# A minibinder on the surface of dihydrofolate reductase

The binder covers a patch of dihydrofolate reductase from Actinomycetes that is made of a short stretch of helix, the end of a strand and neighbouring loops. Charged side chains mingle there with nonpolar ones. Our 92-residue minibinder meets this surface with helices 3 and 4 and the loop between them.

Target sequence: MSPTSIGLIWAQTPDGVIGADNAIPWRVPEDLAYFKTVTAGHPVIMGRRTWDSLPARFRPLPERRNIVVTRQFDWSAPGAERAGSLDEALKLTAADTAWVMGGGEIYRAAMDHATELAVTEVDTRVAGDAYAPAVGPEWRVDSDSGWRESTSGLRYRWLRYVR

Starting binder sequence: SDELTEEDKEEFREAFERLREVIEDPELYDALKEAFDRALDGEVKSLSALNEFILSMIEELYMSDEDEVAEQIERLARRVMRRIRERREAQQ

A model of the two together, with the target as the first chain:
Amino acid sequence: MSPTSIGLIWAQTPDGVIGADNAIPWRVPEDLAYFKTVTAGHPVIMGRRTWDSLPARFRPLPERRNIVVTRQFDWSAPGAERAGSLDEALKLTAADTAWVMGGGEIYRAAMDHATELAVTEVDTRVAGDAYAPAVGPEWRVDSDSGWRESTSGLRYRWLRYVR
Amino acid sequence: SDELTEEDKEEFREAFERLREVIEDPELYDALKEAFDRALDGEVKSLSALNEFILSMIEELYMSDEDEVAEQIERLARRVMRRIRERREAQQ
Repeated sequence: MSPTSIGLIWAQTPDGVIGADNAIPWRVPEDLAYFKTVTAGHPVIMGRRTWDSLPARFRPLPERRNIVVTRQFDWSAPGAERAGSLDEALKLTAADTAWVMGGGEIYRAAMDHATELAVTEVDTRVAGDAYAPAVGPEWRVDSDSGWRESTSGLRYRWLRYVR
Repeated sequence: SDELTEEDKEEFREAFERLREVIEDPELYDALKEAFDRALDGEVKSLSALNEFILSMIEELYMSDEDEVAEQIERLARRVMRRIRERREAQQ
């Protein structure tokens, strides 16, 4: 039994907003392609509210195991594997690299397990009610794409952190 | 201004027609062209609404593993929108 390698992936504003009203309040289509590339072939772990936020035709996200963490004992959904806790989710992904895709509570629970962060910064200001976890000083920037312009008109960049 | 003029629509239609030569799957091209023309002929009444429609098309293509096609539509949108903005600035 091999330990699971854990990465976290999210997009945020410079002031740390990752969501508002259970939605991402910006559009950067290029980041969807990036998300697919990073998570390709690996299980994805998410909270139930993040699962609910996916468009119905992308529940489950294709070609990846979709693991949904929820305390709701009788929760189920076609194409999802339920886990009662992050620890249970990690056991389901043993011998693989798993990517945590939100929300904020799940990010915070997973941070102590993670060795890689894939963070998209989107250069905008929006009011939000969900925030990215703190990235402490033990994290090193492994790569930085530099600022790019989305078809949406927003500037964004991809940062990779390792420890 | 957010107005979508008939000249703007024609510029987008012409740009999209040229994608026929770079989108290798003719059924995919036909489906995208039909959806695009239907949007321009119907519900899309402003540049903002057109941009929202194009972004949705691009998102769907990325989620469907049609990355190269999504990128072609991204380039088209940037090019045409830039030309429209430049034309409007020159008229001031």

Every structure and binding outcome here is computed, and none is measured. Each candidate makes one or more replacements in the running best, initially the starting binder, and is compared with it.

## Helices 3 and 4 and their connecting loop

Could you tell me whether Glu59Asp improves the binder's affinity for the target? Prediction: no, affinity drops. In helix 3, Glu59 forms a salt bridge with the target's Arg27 and rests against its Pro29 and Leu32. Aspartate keeps the charge on a shorter arm, so reach may matter, but the candidate has no reliable pose to inspect.

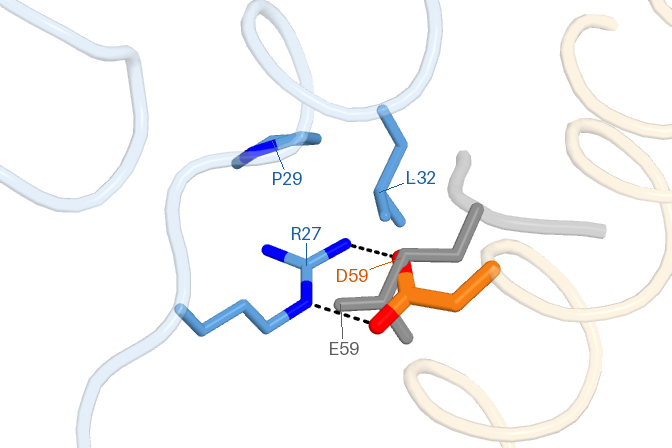
Glu59Asp beside target Arg27, Pro29 and Leu32, with the old side chain gray, the new one orange and the target's residues blue. Only one of the repeated predictions is pictured each time, with dashes for its possible hydrogen bonds; a bond that most other predictions lack is treated as absent in the text.

If Glu74Met were the only difference from the running best, would binding stay the same? Prediction: yes, about the same. Glu74, in helix 4, lies against the target's like-charged Glu30. Methionine removes that charge and touches target Glu30 and Thr151, while binder Glu59 loses contact with target Pro29. Gains and losses may cancel, and we keep the starting binder.

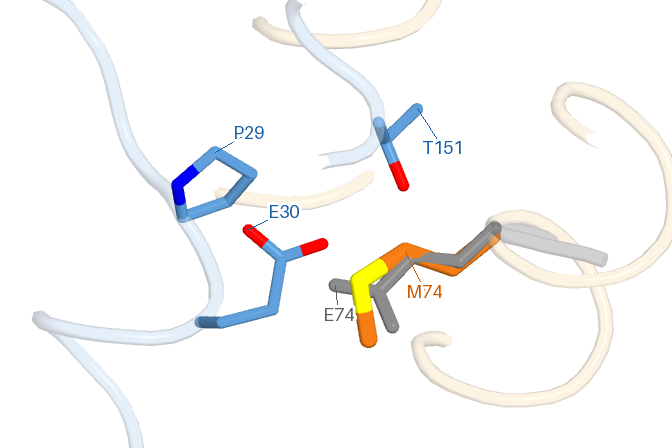
Glu74Met near target Pro29, Glu30 and Thr151.

May I ask whether Asp65Lys is a favourable change? Prediction: no, unfavourable. From the connecting loop, Asp65 pairs with the target's Lys36. A lysine would turn that attraction into repulsion, a plausible reason why no dependable pose emerges.

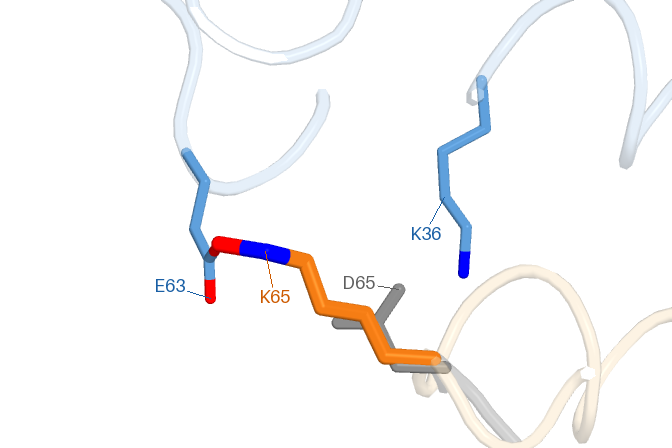
Asp65Lys near target Lys36 and Glu63.

Would Glu59Gln, Glu60Lys and Glu74Met together disrupt binding? Prediction: yes, binding suffers, and the pose is uncertain. The binder gives up the acids that pair with target Arg27 and Arg57. Met74 alone makes little difference, so suspicion falls on the helix 3 replacements, which this candidate cannot separate.

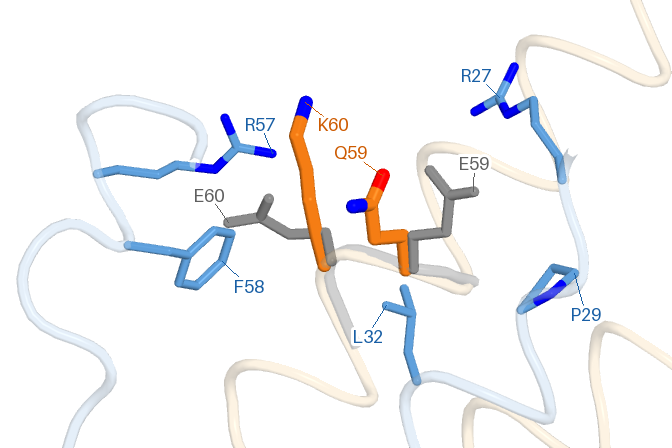
Glu59Gln and Glu60Lys, laid onto the earlier design's pose, near target Arg27, Pro29, Leu32, Arg57 and Phe58.

Does Asn51Asp make this a weaker binder? Prediction: yes, weaker. Asn51, in helix 3, only grazes the target's Thr151, and with aspartate the complex cannot be placed confidently. So faint a contact does not explain the loss, though the added negative charge may be unwelcome. The starting binder remains the running best.

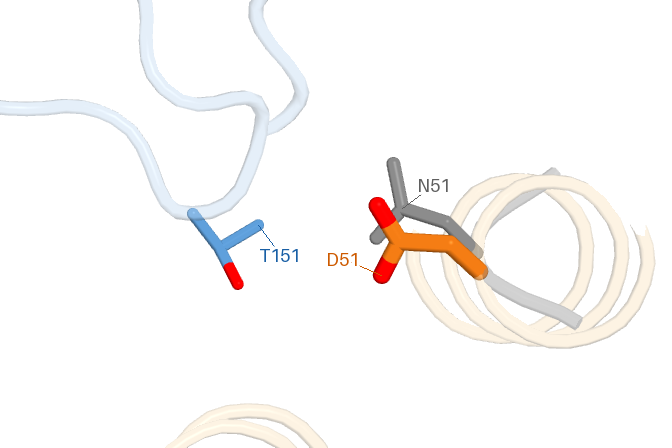
Asn51Asp beside target Thr151.

## Around the target's Thr151

Can you say whether Glu74Ala improves affinity? Prediction: yes, affinity improves. Alanine removes the acid beside target Glu30 and nestles against target Thr151, although binder Arg78 loses its hydrogen bond to the backbone of target Glu149. Relief of repulsion probably helps, but methionine removes the same charge without benefit, so size or fit may also matter. We carry Ala74 forward.

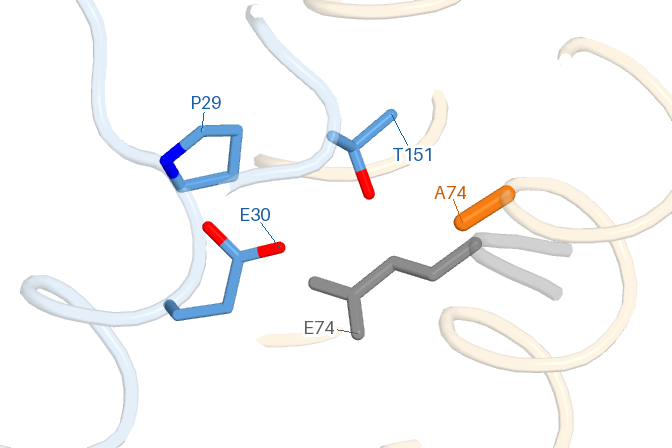
Glu74Ala near target Pro29, Glu30 and Thr151.

With Asn51His as the only difference, would binding remain the same? Prediction: no, it would increase. Asparagine has no steady partner in the running best, whereas histidine hydrogen bonds to the backbone of target Thr151 and leans on target Ser152. Its ring seems to offer reach and a hydrogen-bonding group without aspartate's negative charge. His51 joins the running best.

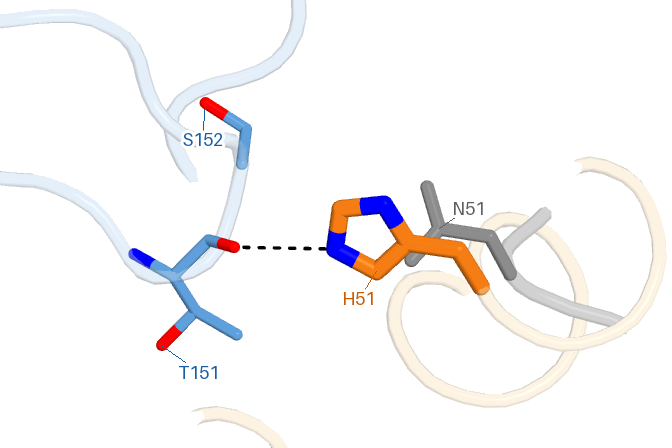
Asn51His beside target Thr151 and Ser152.

## The face of helix 3

Would you call Met63Gln a favourable change? Prediction: no, strongly unfavourable. Met63 lies against the target's Phe58. Glutamine keeps that contact, touches target Leu32 and hydrogen bonds to target Arg57, so the contacts alone do not explain the loss. Perhaps shielding a polar amide from water among nonpolar neighbours costs more than the hydrogen bond repays.

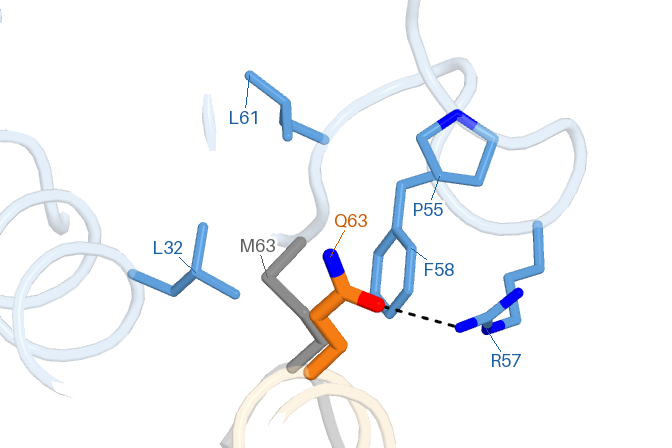
Met63Gln among target Leu32, Pro55, Arg57, Phe58 and Leu61.

Would Leu55Ser disrupt binding? Prediction: yes, severely. Leu55 fits among the target's Arg27, Pro29, Thr151 and Ser152, spanning separate stretches of its chain. Small, polar serine presumably leaves that space unfilled, and no trustworthy pose is found.

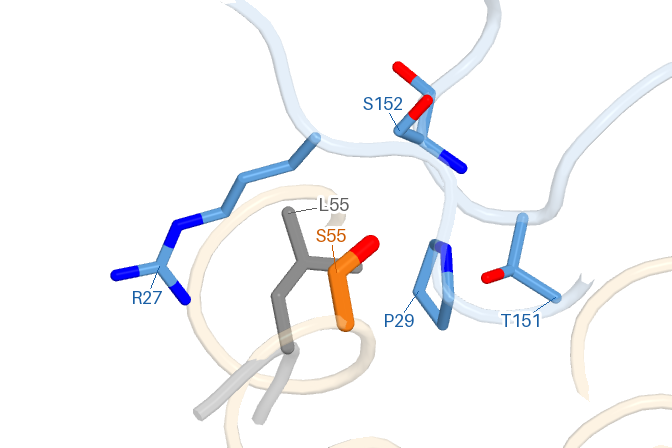
Leu55Ser among target Arg27, Pro29, Thr151 and Ser152.

Do Ile58Gln, Tyr62Gln and Arg78Ser together make a weaker binder? Prediction: yes, much weaker. Like their predecessors, both glutamines touch target Pro29, and Gln62 retains the contacts with target Ala33 and Lys36. Gln58 adds a hydrogen bond to target Thr151, and Gln62 one to the Pro29 backbone. In helix 4, Ser78 only brushes Thr151, where arginine makes a hydrogen bond. New polar bonds may be poor substitutes for nonpolar cover, but we cannot blame any single replacement.

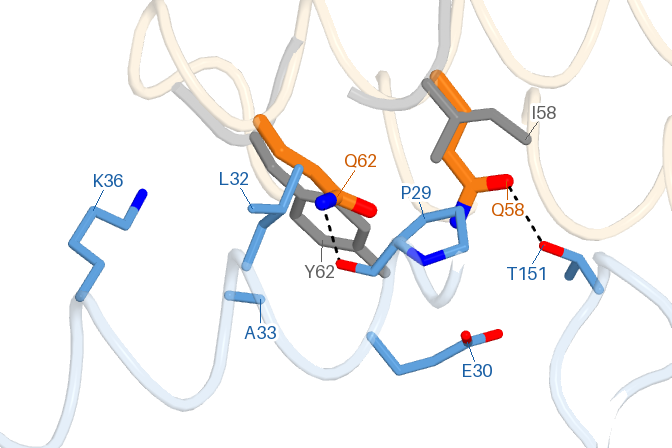
Tyr62Gln and Ile58Gln near target Pro29, Glu30, Leu32, Ala33, Lys36 and Thr151.

Could you tell me whether Glu59Leu improves affinity? Prediction: no, affinity drops sharply, with no reliable pose. Leucine might suit the target's Pro29 and Leu32, but it cannot form glutamate's salt bridge with target Arg27. Taken with the aspartate result, this suggests that both charge and length matter.

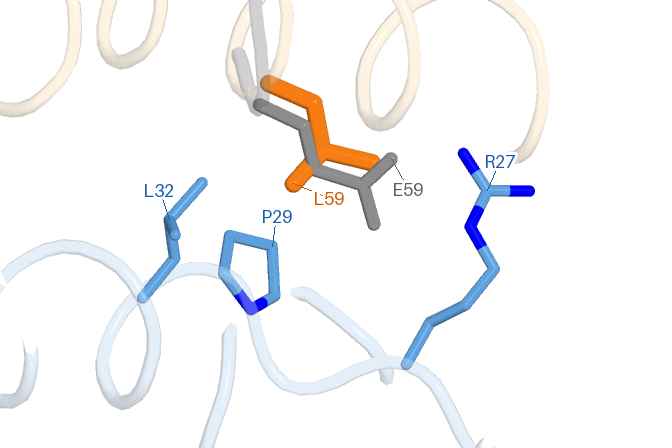
Glu59Leu beside target Arg27, Pro29 and Leu32.

If only Tyr62Ile changes, does binding remain the same? Prediction: no, it increases. Tyrosine touches target Pro29 and Ala33, with a backbone hydrogen bond to target Lys36. Isoleucine keeps all this and also packs against target Leu32 and Lys36. A compact, branched side chain apparently fits the target's helix better than a flat ring. Ile62 is carried forward.

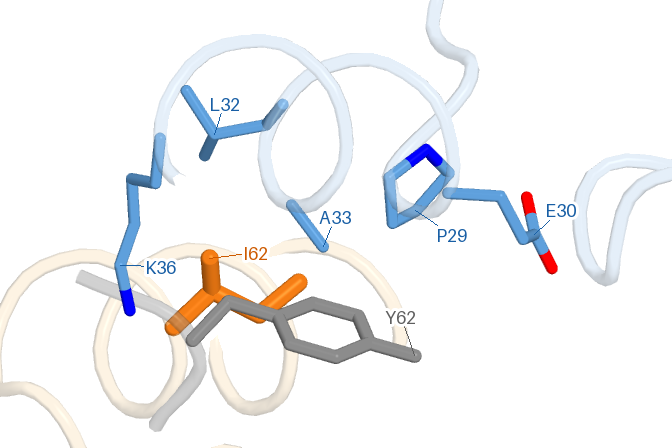
Tyr62Ile against target Pro29, Glu30, Leu32, Ala33 and Lys36.

Might Ile62Phe be a favourable change? Prediction: no, unfavourable. Phenylalanine returns to tyrosine's contact pattern, giving up the packing against target Leu32 and Lys36. Since it lacks tyrosine's hydroxyl and still falls short, shape is the likelier source of isoleucine's advantage. We keep Ile62.

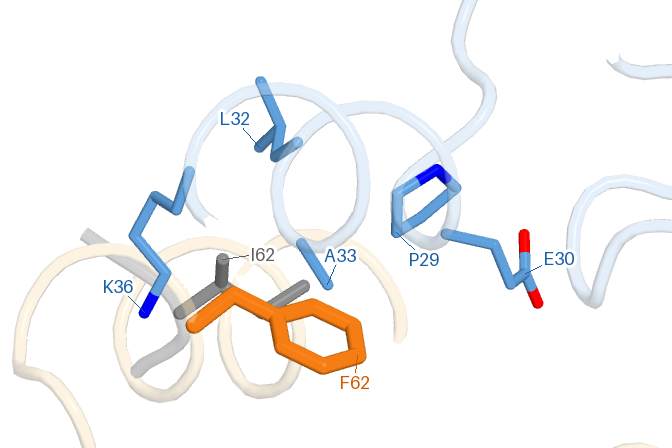
Ile62Phe against target Pro29, Glu30, Leu32, Ala33 and Lys36.

## Helix 4 and the acids of helix 3

Would Ala15Met, Glu71Arg and Ala74Met together disrupt binding? Prediction: no, they enhance it. Binder positions 15, in helix 1, and 71, in helix 4, have no steady target contact before or after. Where Ala74 touches only target Thr151, Met74 also reaches Pro29 and Glu30 and makes a backbone hydrogen bond with Thr151.

Elsewhere, binder Arg85 gains a salt bridge with target Glu149, binder Arg78 trades its hydrogen bond to Thr151 for packing against target Ser150 and Thr151, and binder Glu59 leaves Pro29. Helix 4 may be seated better, but Met74 cannot take sole credit, especially as it is neutral in the starting binder. All three replacements go forward.

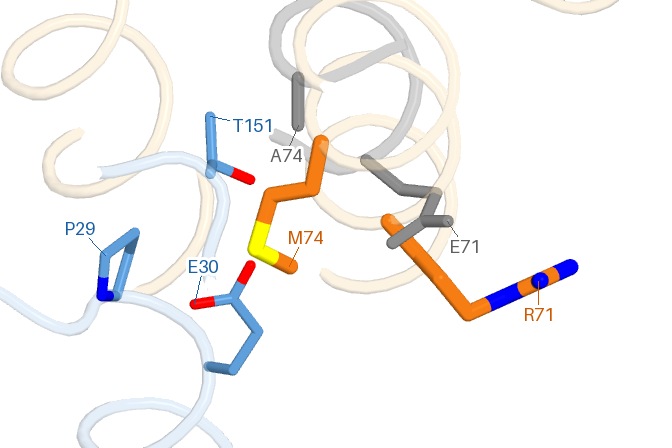
Ala74Met and Glu71Arg, with target Pro29, Glu30 and Thr151.

Does Glu59Asp make this updated design a weaker binder? Prediction: yes, far weaker. Aspartate keeps both the salt bridge with target Arg27 and the contact with target Leu32, and binder Arg78 regains its hydrogen bond to target Thr151. These contacts do not account for the loss. The shorter arm may make the same pairing with poorer geometry.

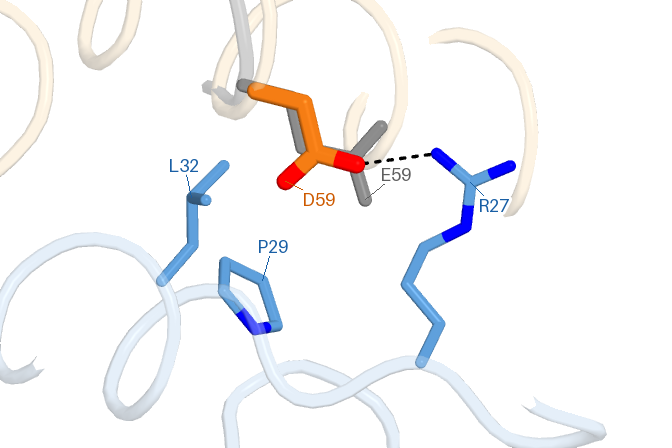
Glu59Asp in the updated design, beside target Arg27, Pro29 and Leu32.

Can you say whether Glu59Pro, Met63Phe and Arg78Val together improve affinity? Prediction: no, affinity drops. Pro59 still touches target Leu32 but forfeits the Arg27 salt bridge, and proline tends to distort helices. Phe63 leaves target Arg57, keeps Phe58 and reaches the target's Leu32, Leu61 and Pro62. Val78 touches target Thr151 but loses the Glu30 salt bridge and the Ser150 contact. Binder Ser56 also lets go of Arg27, and binder Ile62 of target Pro29. The lost polar links may outweigh the added packing, though no replacement is isolated.

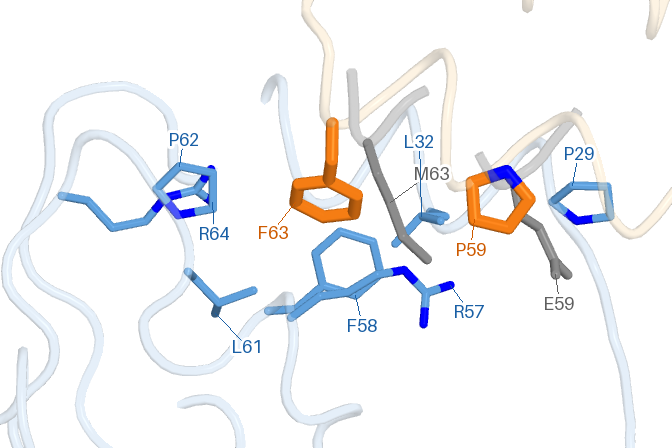
Met63Phe and Glu59Pro near target Pro29, Leu32, Arg57, Phe58, Leu61, Pro62 and Arg64.

If Glu60Lys were the only difference, would binding remain the same? Prediction: yes, roughly the same. Glu60 forms a salt bridge with target Arg57, which lysine scarcely touches. That bridge seems dispensable here, perhaps because flexible charged side chains can turn toward water. This hints that Glu59Gln is the costlier part of the earlier combination, although the background differs. We keep Glu60.

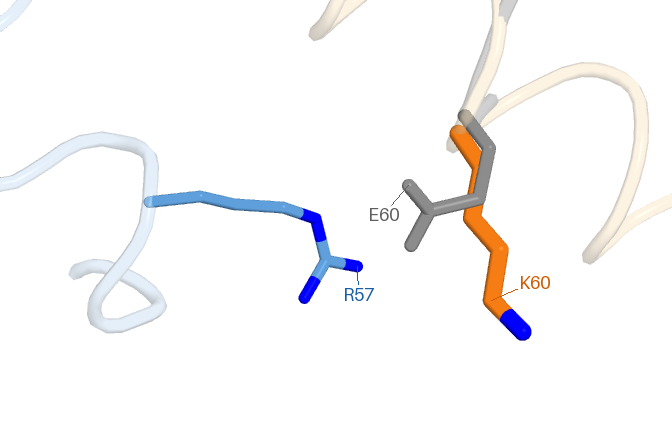
Glu60Lys beside target Arg57.

## The whole interface

The best design overall carries Ala15Met, Asn51His, Tyr62Ile, Glu71Arg and Glu74Met relative to the start. It is predicted to bind far better, with a confidently modelled interface.

Final binder sequence: SDELTEEDKEEFREMFERLREVIEDPELYDALKEAFDRALDGEVKSLSALHEFILSMIEELIMSDEDEVARQIMRLARRVMRRIRERREAQQ

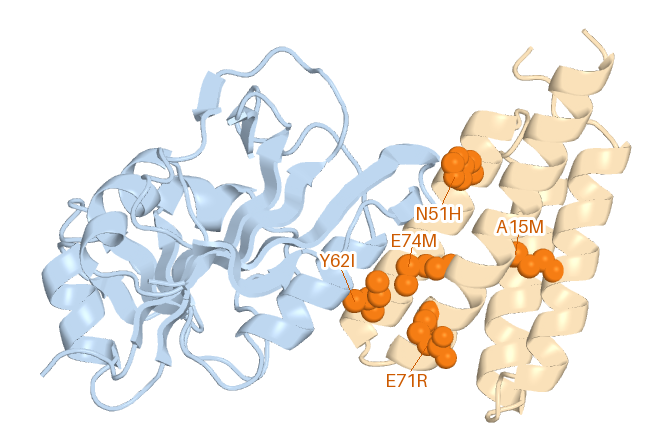
The final complex, with the target pale blue, the binder pale orange and the side chains that differ from the start as orange spheres.

What does this target want from a binder? The predictions favour a nonpolar face on helix 3: Leu55 spanning target Pro29 and Thr151, branched Ile62 against the target's helix, and Met63 on target Phe58. Beside these they favour a full-length glutamate at binder position 59 for target Arg27, Asp65 opposite target Lys36, and His51 reaching the Thr151 backbone.

On helix 4, they favour an uncharged residue at position 74, beside target Glu30: alanine, or methionine in company with Met15 and Arg71. Binder Arg78, Arg82 and Arg85 pair with target Glu30 and Glu149 in the final model, though none is tested alone.

The predictions weigh against serine at binder position 55, glutamine at 63, aromatic rings at 62, aspartate at 51, lysine at 65, and shortening or neutralising Glu59. They tolerate a charge reversal at 60, so a drawn salt bridge is not always an important one.